How does an antibody grip a patch where acidic and basic side chains sit close together, beside loops whose backbone offers hydrogen bonds? That is the problem posed by this site on a flowering plant's peroxisome biogenesis protein 5-like. Every structure and binding effect we discuss is computed, and none is measured in a laboratory.

Here is the target: MALDLKPNYVRAWANMGISYANQGMHEDSIRYYVRALAMNPKADNAWQYLRISLSCASRNDMFEACDSRNIDVLQKEFPL

And here is the starting antibody Fv: VH: QVQLKQSGPGLVQPSQSLSITCTVSGFSLDDARIHWVRQSPGKGLEWLGVIFVVGSTGYNTPFTSRLSINKDNSKSQVFFKMNSLQSNDTAIYYCARGDYRHRLVFKYWGQGTLVTVSA VL: DILLTQSPVILSVSPGERVSFSCRASQSIGNSLHWYQQRTNGSPRLLIKYASTLESGIPSRFSGSGSGTDFTLSINSVESEDIADYYCQQSSRYPLTFGAGTKLELK

Computed backbone of the complex, before any changes:
């Protein structure tokens, strides 16, 4: 039960990120992906979405943090 | 209370460098990005660049080769330097900070530094 | 870069009139559009964030609407203290960009 609720919360945050990305709101998209990944760092699809949104937001400075999955640095730069 | 206080020169010779210090209080540079925006008669409000929380920078393309933004978090200071000034660089230069949750919406502004590039 | 086109360049009104300011983006920015007031000799002052959210301390006569590419700032009943320049700004992506502004003046 707890595991099912936890994946649902991660999916909800990631879906918010996708919704913002589709609206061209890339900074907001990043914030929600980072929130989802803070809850579940093994969500491989959300890392891929984050990478795309960082590119769209011209945040190439954060590619290494994303590629190395450094969630602490990402949460510092993109808090909710 | 959040404050951004700017220093720097008012008159600069052509081809010389501009240096402005933005001193912040009421918050930590560990928690905030600092943006630089200028306002000129020819181009209005123009975003110049940003120093991010993590210390990396982003510059608007026309300024990439001559703009440098640095900070010292322990002194609560952000340093703006722009090289090779020309007359069309005459403008009011601002440092600005976003809202806590909305770092790209400029809630807090410095008082501005008028920079005149002499003929 | 995202171009923001503000119109009109100048609005001339009498106190008490309703006035609207237009800002159009060259591509969709969702609701990542913000409005500023700038009085003579002052720094810009944030009025509206994310198209429609009134910033704390801003009078309720100010409102914002729109999404995507078309945005409007409105003042229900203009007061003399509202005489200023008004700018829109997008935060969808870097570089951040501003409109050229609309001047509000008294008749």

Numbering runs sequentially along each chain. Binder residues carry the label VH or VL, and all others belong to the target.

At the start, VH Arg33 makes salt bridges with Glu27 and Glu77, though it lies near the like-charged Arg59. VH Phe52 rests against Arg59, Asp61 and Glu77, the backbones of VH Val53 and VH Val54 hydrogen-bond to Glu77, and VH Ser56 bonds to Asp61. The light chain leans on Met25.

We begin with VH Val53 to Trp and VL Ser92 to Leu. The valine sits against Lys76 and Glu77, while the serine grazes Gly24. With these substitutions in place, the binder is predicted to bind far worse, and no reliable pose emerges. Tryptophan may be too bulky here, though the leucine could share the blame. The starting design remains our best so far, the incumbent.

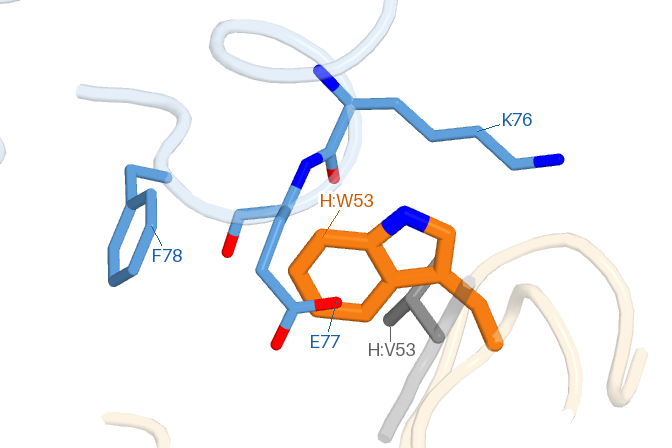
VH Val53 to Trp is overlaid on the earlier pose near Lys76, Glu77 and Phe78, with the old side chain gray, the new orange and the target blue. In every panel, a dashed line is a polar contact in that particular model; the discussion ignores those that don't recur across predictions.

The next mutant combines VH Asp30 to Thr, VL Ile29 to Val and VL Tyr50 to Met. The aspartate brushes Lys76, the isoleucine has no steady contact, and the tyrosine lies against Met25. Predicted affinity holds about steady, so the incumbent stays. The methionine only skims Met25 and Asp28, but new hydrogen bonds, from VL Ser28 to Gln23 and VL Tyr94 to Ser58, may compensate.

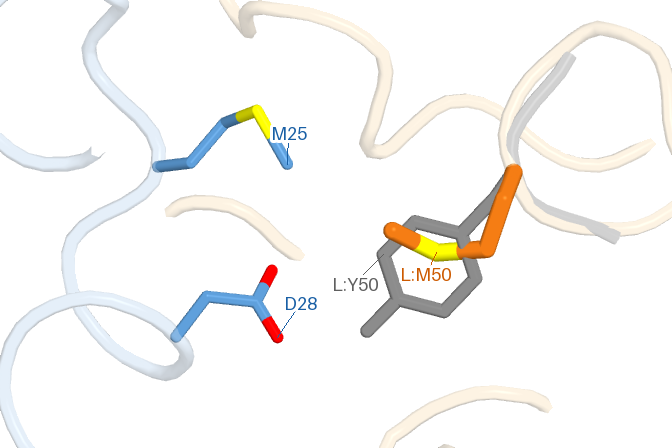
VL Tyr50 to Met is shown with Met25 and Asp28.

Now take VL Gly30 to Val and VL Ser32 to Trp, where the old residues lightly touch Gln23 and Met25, respectively. Carrying both, the binder forms a far weaker predicted interaction than the incumbent. The tryptophan settles against Met25 while VL Tyr50 loses its packing there, suggesting that one ring displaces the other. The valine still only grazes Gln23.

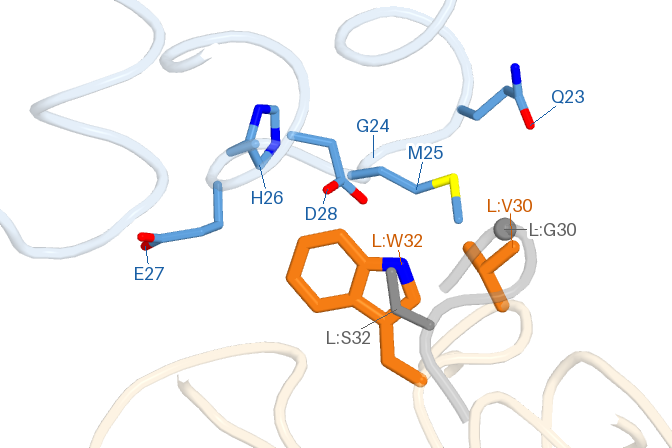
VL Ser32 to Trp and VL Gly30 to Val appear beside Gln23 through Asp28.

Consider VH Phe52 to Asn with VL Gly30 to Phe. This removes the ring lying across Arg59, Asp61 and Glu77, and adds one near Gln23. The mutant shows sharply reduced binding in the model, with no dependable pose. Asparagine probably cannot supply the same broad surface, and the glycine's position may not accept a side chain.

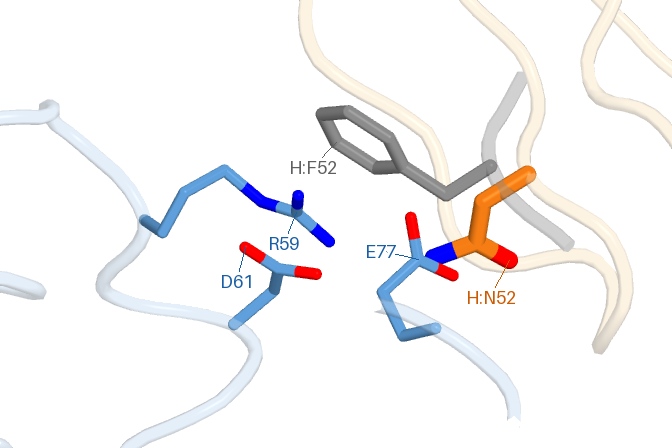
VH Phe52 to Asn is overlaid on the earlier pose beside Arg59, Asp61 and Glu77.

Next are VH Arg101 to Trp and VH Leu104 to Arg. The old arginine sits near the target's Arg31, and the leucine rests on Glu27. After these substitutions, the binder is expected to hold on much more loosely, and its placement is uncertain. Any relief from charge repulsion seems to be outweighed, but there are no trustworthy contacts to say why.

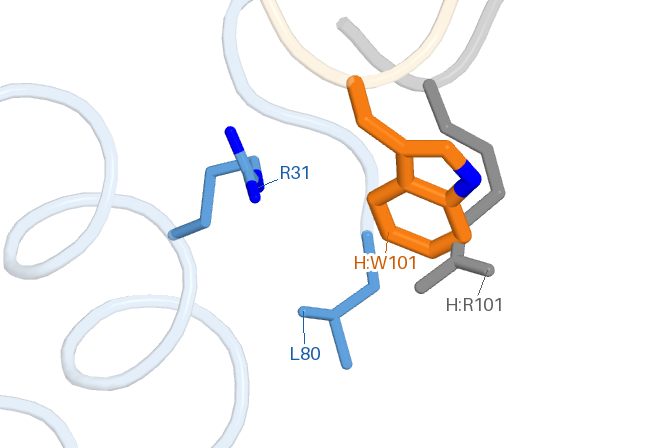
VH Arg101 to Trp is shown with Arg31 and Leu80.

We turn to VH Val53 to Lys, VL Ser28 to Thr and VL Ile29 to Leu. Only the valine has steady contacts, with Lys76 and Glu77. With these in place, modelled binding is far worse, and the pose is unresolved. Lysine might seem a partner for Glu77, but Lys76 is next door, and a compact nonpolar group may fit better.

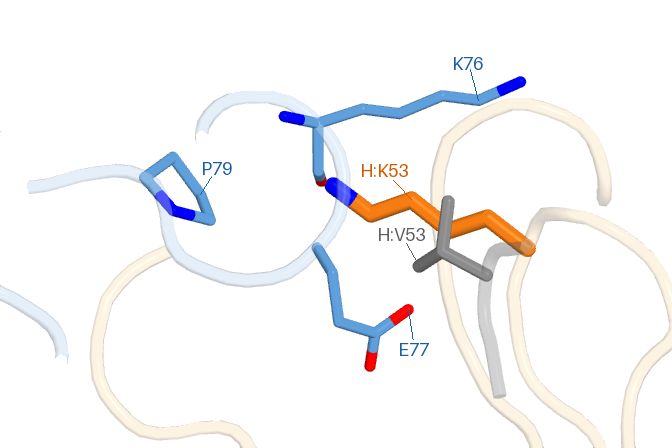
VH Val53 to Lys is overlaid on the earlier pose near Lys76, Glu77 and Pro79.

The binder is now modified through VL Tyr50 to Thr and VL Tyr94 to Arg. The first tyrosine rests on Met25, and the second just reaches Ala57 and Ser58. Predicted affinity is about the same, and the incumbent stands. Threonine makes no lasting contact, while arginine lies against Ser58 and bonds to its backbone, so a gain may offset a loss.

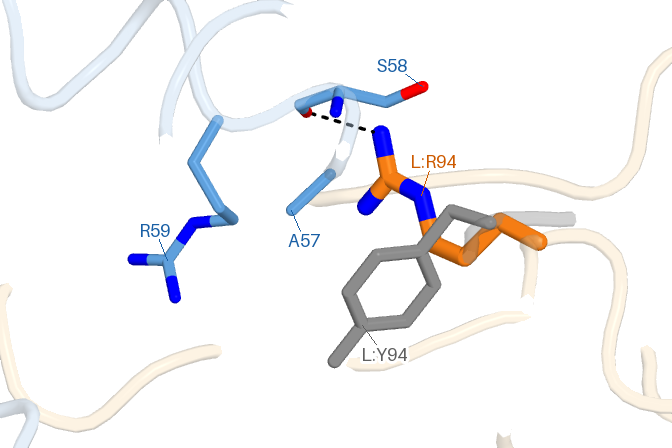
VL Tyr94 to Arg is shown with Ala57, Ser58 and Arg59.

Then come VH Lys107 to Ala and VL Asn31 to Arg. The lysine has no steady partner, and the asparagine leans on Met25. Carrying this pair, the binder forms a stronger predicted interaction and becomes the incumbent. The arginine keeps the Met25 contact, and VH Arg101 no longer sits close to the target's Arg31. Less repulsion could explain the gain, though we cannot credit either substitution alone.

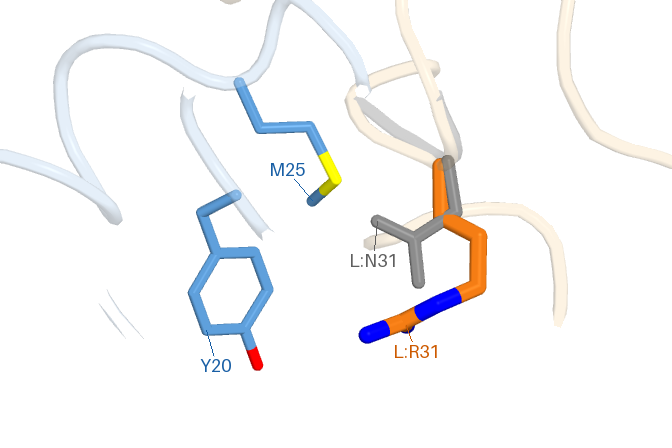
VL Asn31 to Arg is shown with Tyr20 and Met25.

Now consider VH Arg33 to Met, VH Leu104 to Trp and VL Arg31 to Tyr. The VH arginine bridges Glu27 and Glu77, the leucine touches Glu27, and the VL arginine lies on Met25. This mutant shows greatly reduced predicted binding, without a settled pose. Losing both salt bridges is a likely cause, though the added rings may contribute.

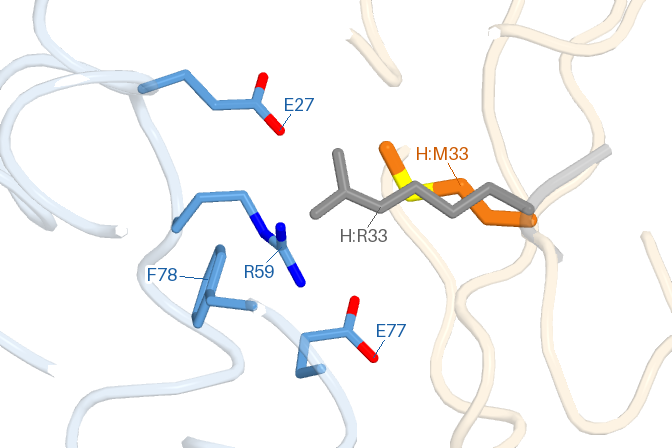
VH Arg33 to Met appears with Glu27, Arg59, Glu77 and Phe78.

Another mutant combines VH Tyr100 to Glu, VH Arg103 to Ile and VL Thr53 to Glu. Only the arginine engages the target, bonding to the backbone of Lys76 and Glu77 and resting on Pro79. After these substitutions, the binder is predicted to hold on more tightly, and it becomes the incumbent. None of the new residues makes a lasting contact, but VL Ser32 now bonds to Asp28, and VL Ser92 pairs its backbone with that of His26 and Glu27. The benefit therefore looks indirect.

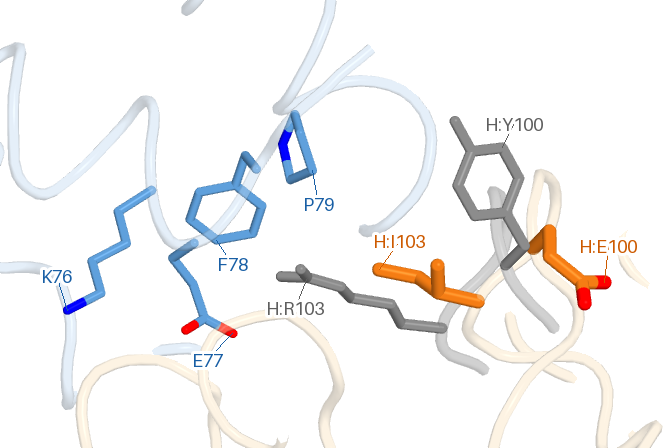
VH Arg103 to Ile and VH Tyr100 to Glu appear beside Lys76 through Pro79.

Take VH Val54 to Ile and VL Gly30 to Met. The valine lies against Lys76 and Glu77, and the glycine shares a backbone hydrogen bond with Gln23. With both in place, computed binding is far worse. The pose shifts: isoleucine moves onto Asp61 and Met62, while methionine meets Gln23 and Met25 without the glycine's bond. Extra bulk may unseat the loops, despite a new salt bridge from VH Asp31 to Lys76.

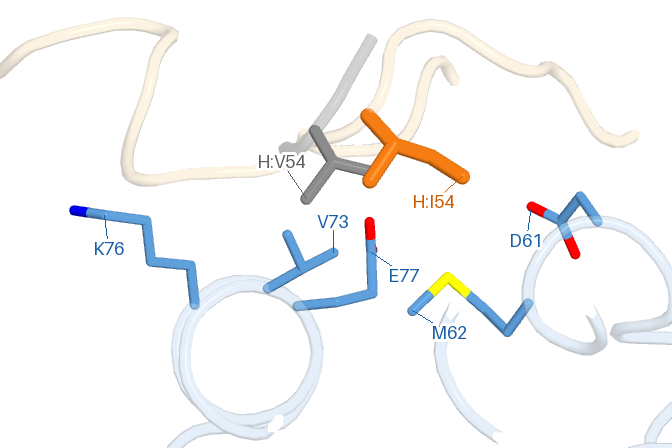
VH Val54 to Ile is shown with Asp61, Met62, Val73, Lys76 and Glu77.

We next meet VH Asp30 to Trp, VH Phe52 to Trp and VL Ser92 to Thr. The aspartate grazes Lys76, the phenylalanine covers Arg59, Asp61 and Glu77, and the serine bonds to the backbone of Gly24, His26 and Glu27. Predicted affinity falls steeply. VH Trp52 keeps its predecessor's partners, but threonine loses the serine's bonds, which may be the main cost.

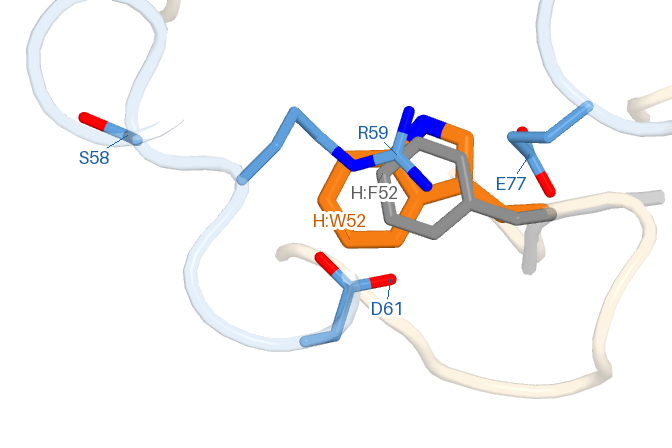
VH Phe52 to Trp is shown with Ser58, Arg59, Asp61 and Glu77.

What about VH Glu100 to Tyr with VL Ser92 to Ala? The glutamate has no regular partner, and the serine makes the bonds just described. Carrying these, the binder forms a much weaker modelled interaction. Alanine merely brushes Gly24, His26 and Glu27. As with threonine, the serine's bonds vanish, suggesting that a small, precisely placed hydroxyl matters, although the restored tyrosine may also hurt.

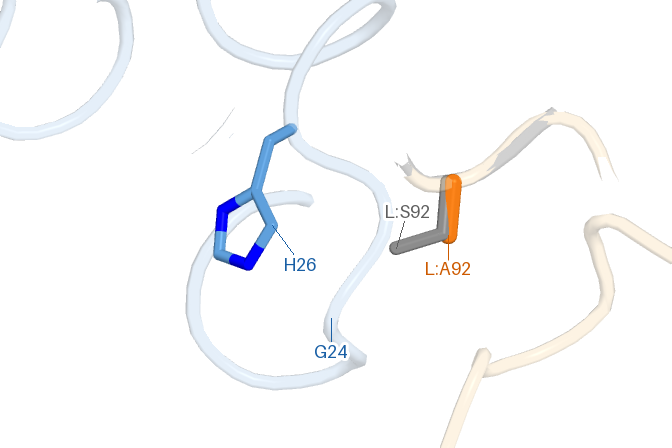
VL Ser92 to Ala appears beside Gly24 and His26.

Now come VL Ser32 to Met and VL Tyr94 to Leu. The serine bonds to Asp28, while the tyrosine rests on Glu27 and Arg59 and bonds through its backbone to Ala57 and Ser58. The mutant shows sharply reduced predicted binding. Methionine lies on Met25 and leucine on Ser58, but those hydrogen bonds are gone, as is one from VL Tyr50 to Asp28. Nonpolar contact apparently cannot replace them.

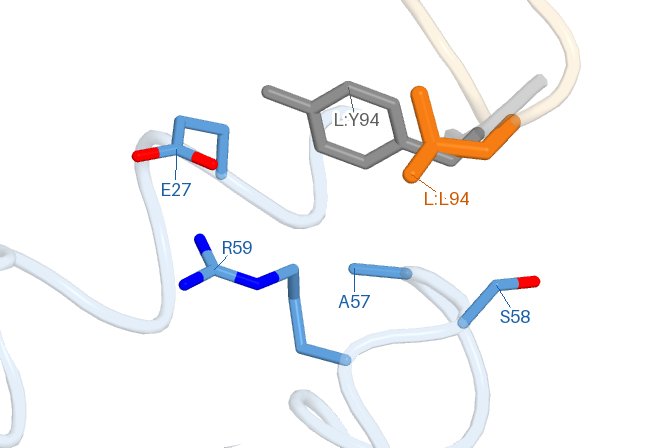
VL Tyr94 to Leu is shown with Glu27, Ala57, Ser58 and Arg59.

Consider VH Leu104 to Pro and VL Arg93 to Gln. The leucine touches Glu27, and the arginine lies along Cys56 and Ala57, bonding to Ser58 and the Cys56 backbone. After these substitutions, the binder is expected to hold on more tightly, and it becomes the incumbent. Proline keeps the Glu27 contact, glutamine keeps only Ala57, and VH His102 and VH Ile103 now reach Pro79 and Arg31, respectively. Proline may shape that loop favorably, even though VH Arg33 now sits near the like-charged Arg31, but its effect is not isolated.

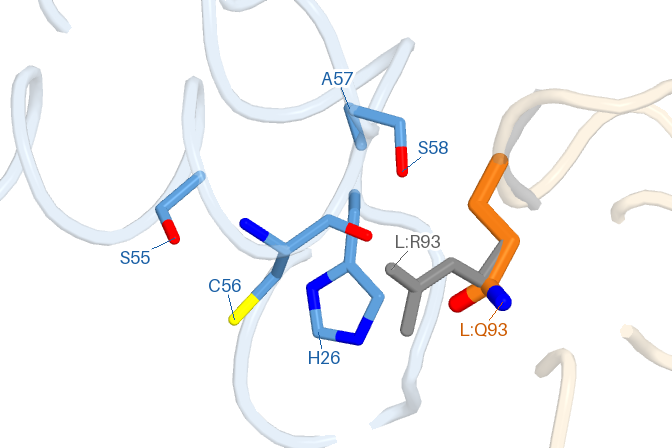
VL Arg93 to Gln appears with His26 and Ser55 through Ser58.

That mutant is the overall best, predicted to bind far better than the start. It carries VH Glu100, VH Ile103, VH Pro104, VH Ala107, VL Arg31, VL Glu53 and VL Gln93.

Here is its sequence: VH: QVQLKQSGPGLVQPSQSLSITCTVSGFSLDDARIHWVRQSPGKGLEWLGVIFVVGSTGYNTPFTSRLSINKDNSKSQVFFKMNSLQSNDTAIYYCARGDERHIPVFAYWGQGTLVTVSA VL: DILLTQSPVILSVSPGERVSFSCRASQSIGRSLHWYQQRTNGSPRLLIKYASELESGIPSRFSGSGSGTDFTLSINSVESEDIADYYCQQSSQYPLTFGAGTKLELK

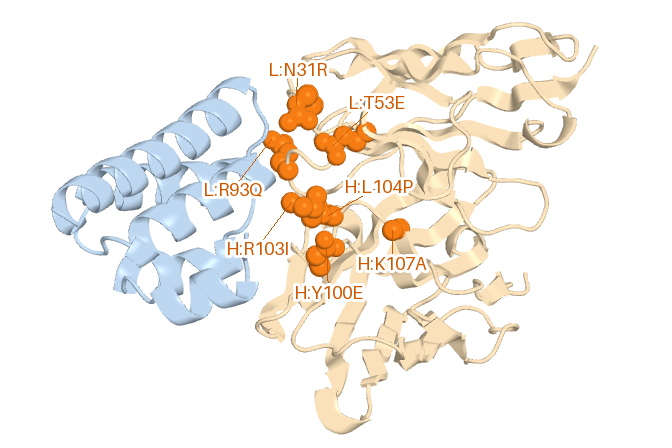
The final complex shows the target in pale blue and the binder in pale orange, with side chains that differ from the start as orange spheres.

So what does this target want? The predictions favor a positive charge at VH 33 between Glu27 and Glu77, phenylalanine at VH 52, compact valines at VH 53 and 54, and serine at VH 56 facing Asp61. They favor a less positive third VH loop, with proline at VH 104. On the light chain, they favor glycine at VL 30, serines at VL 32 and 92, and a residue at VL 94 that keeps a hydrogen bond to Ser58, as tyrosine does. They argue against removing the salt bridges, and against adding bulk where small residues let the two backbones meet.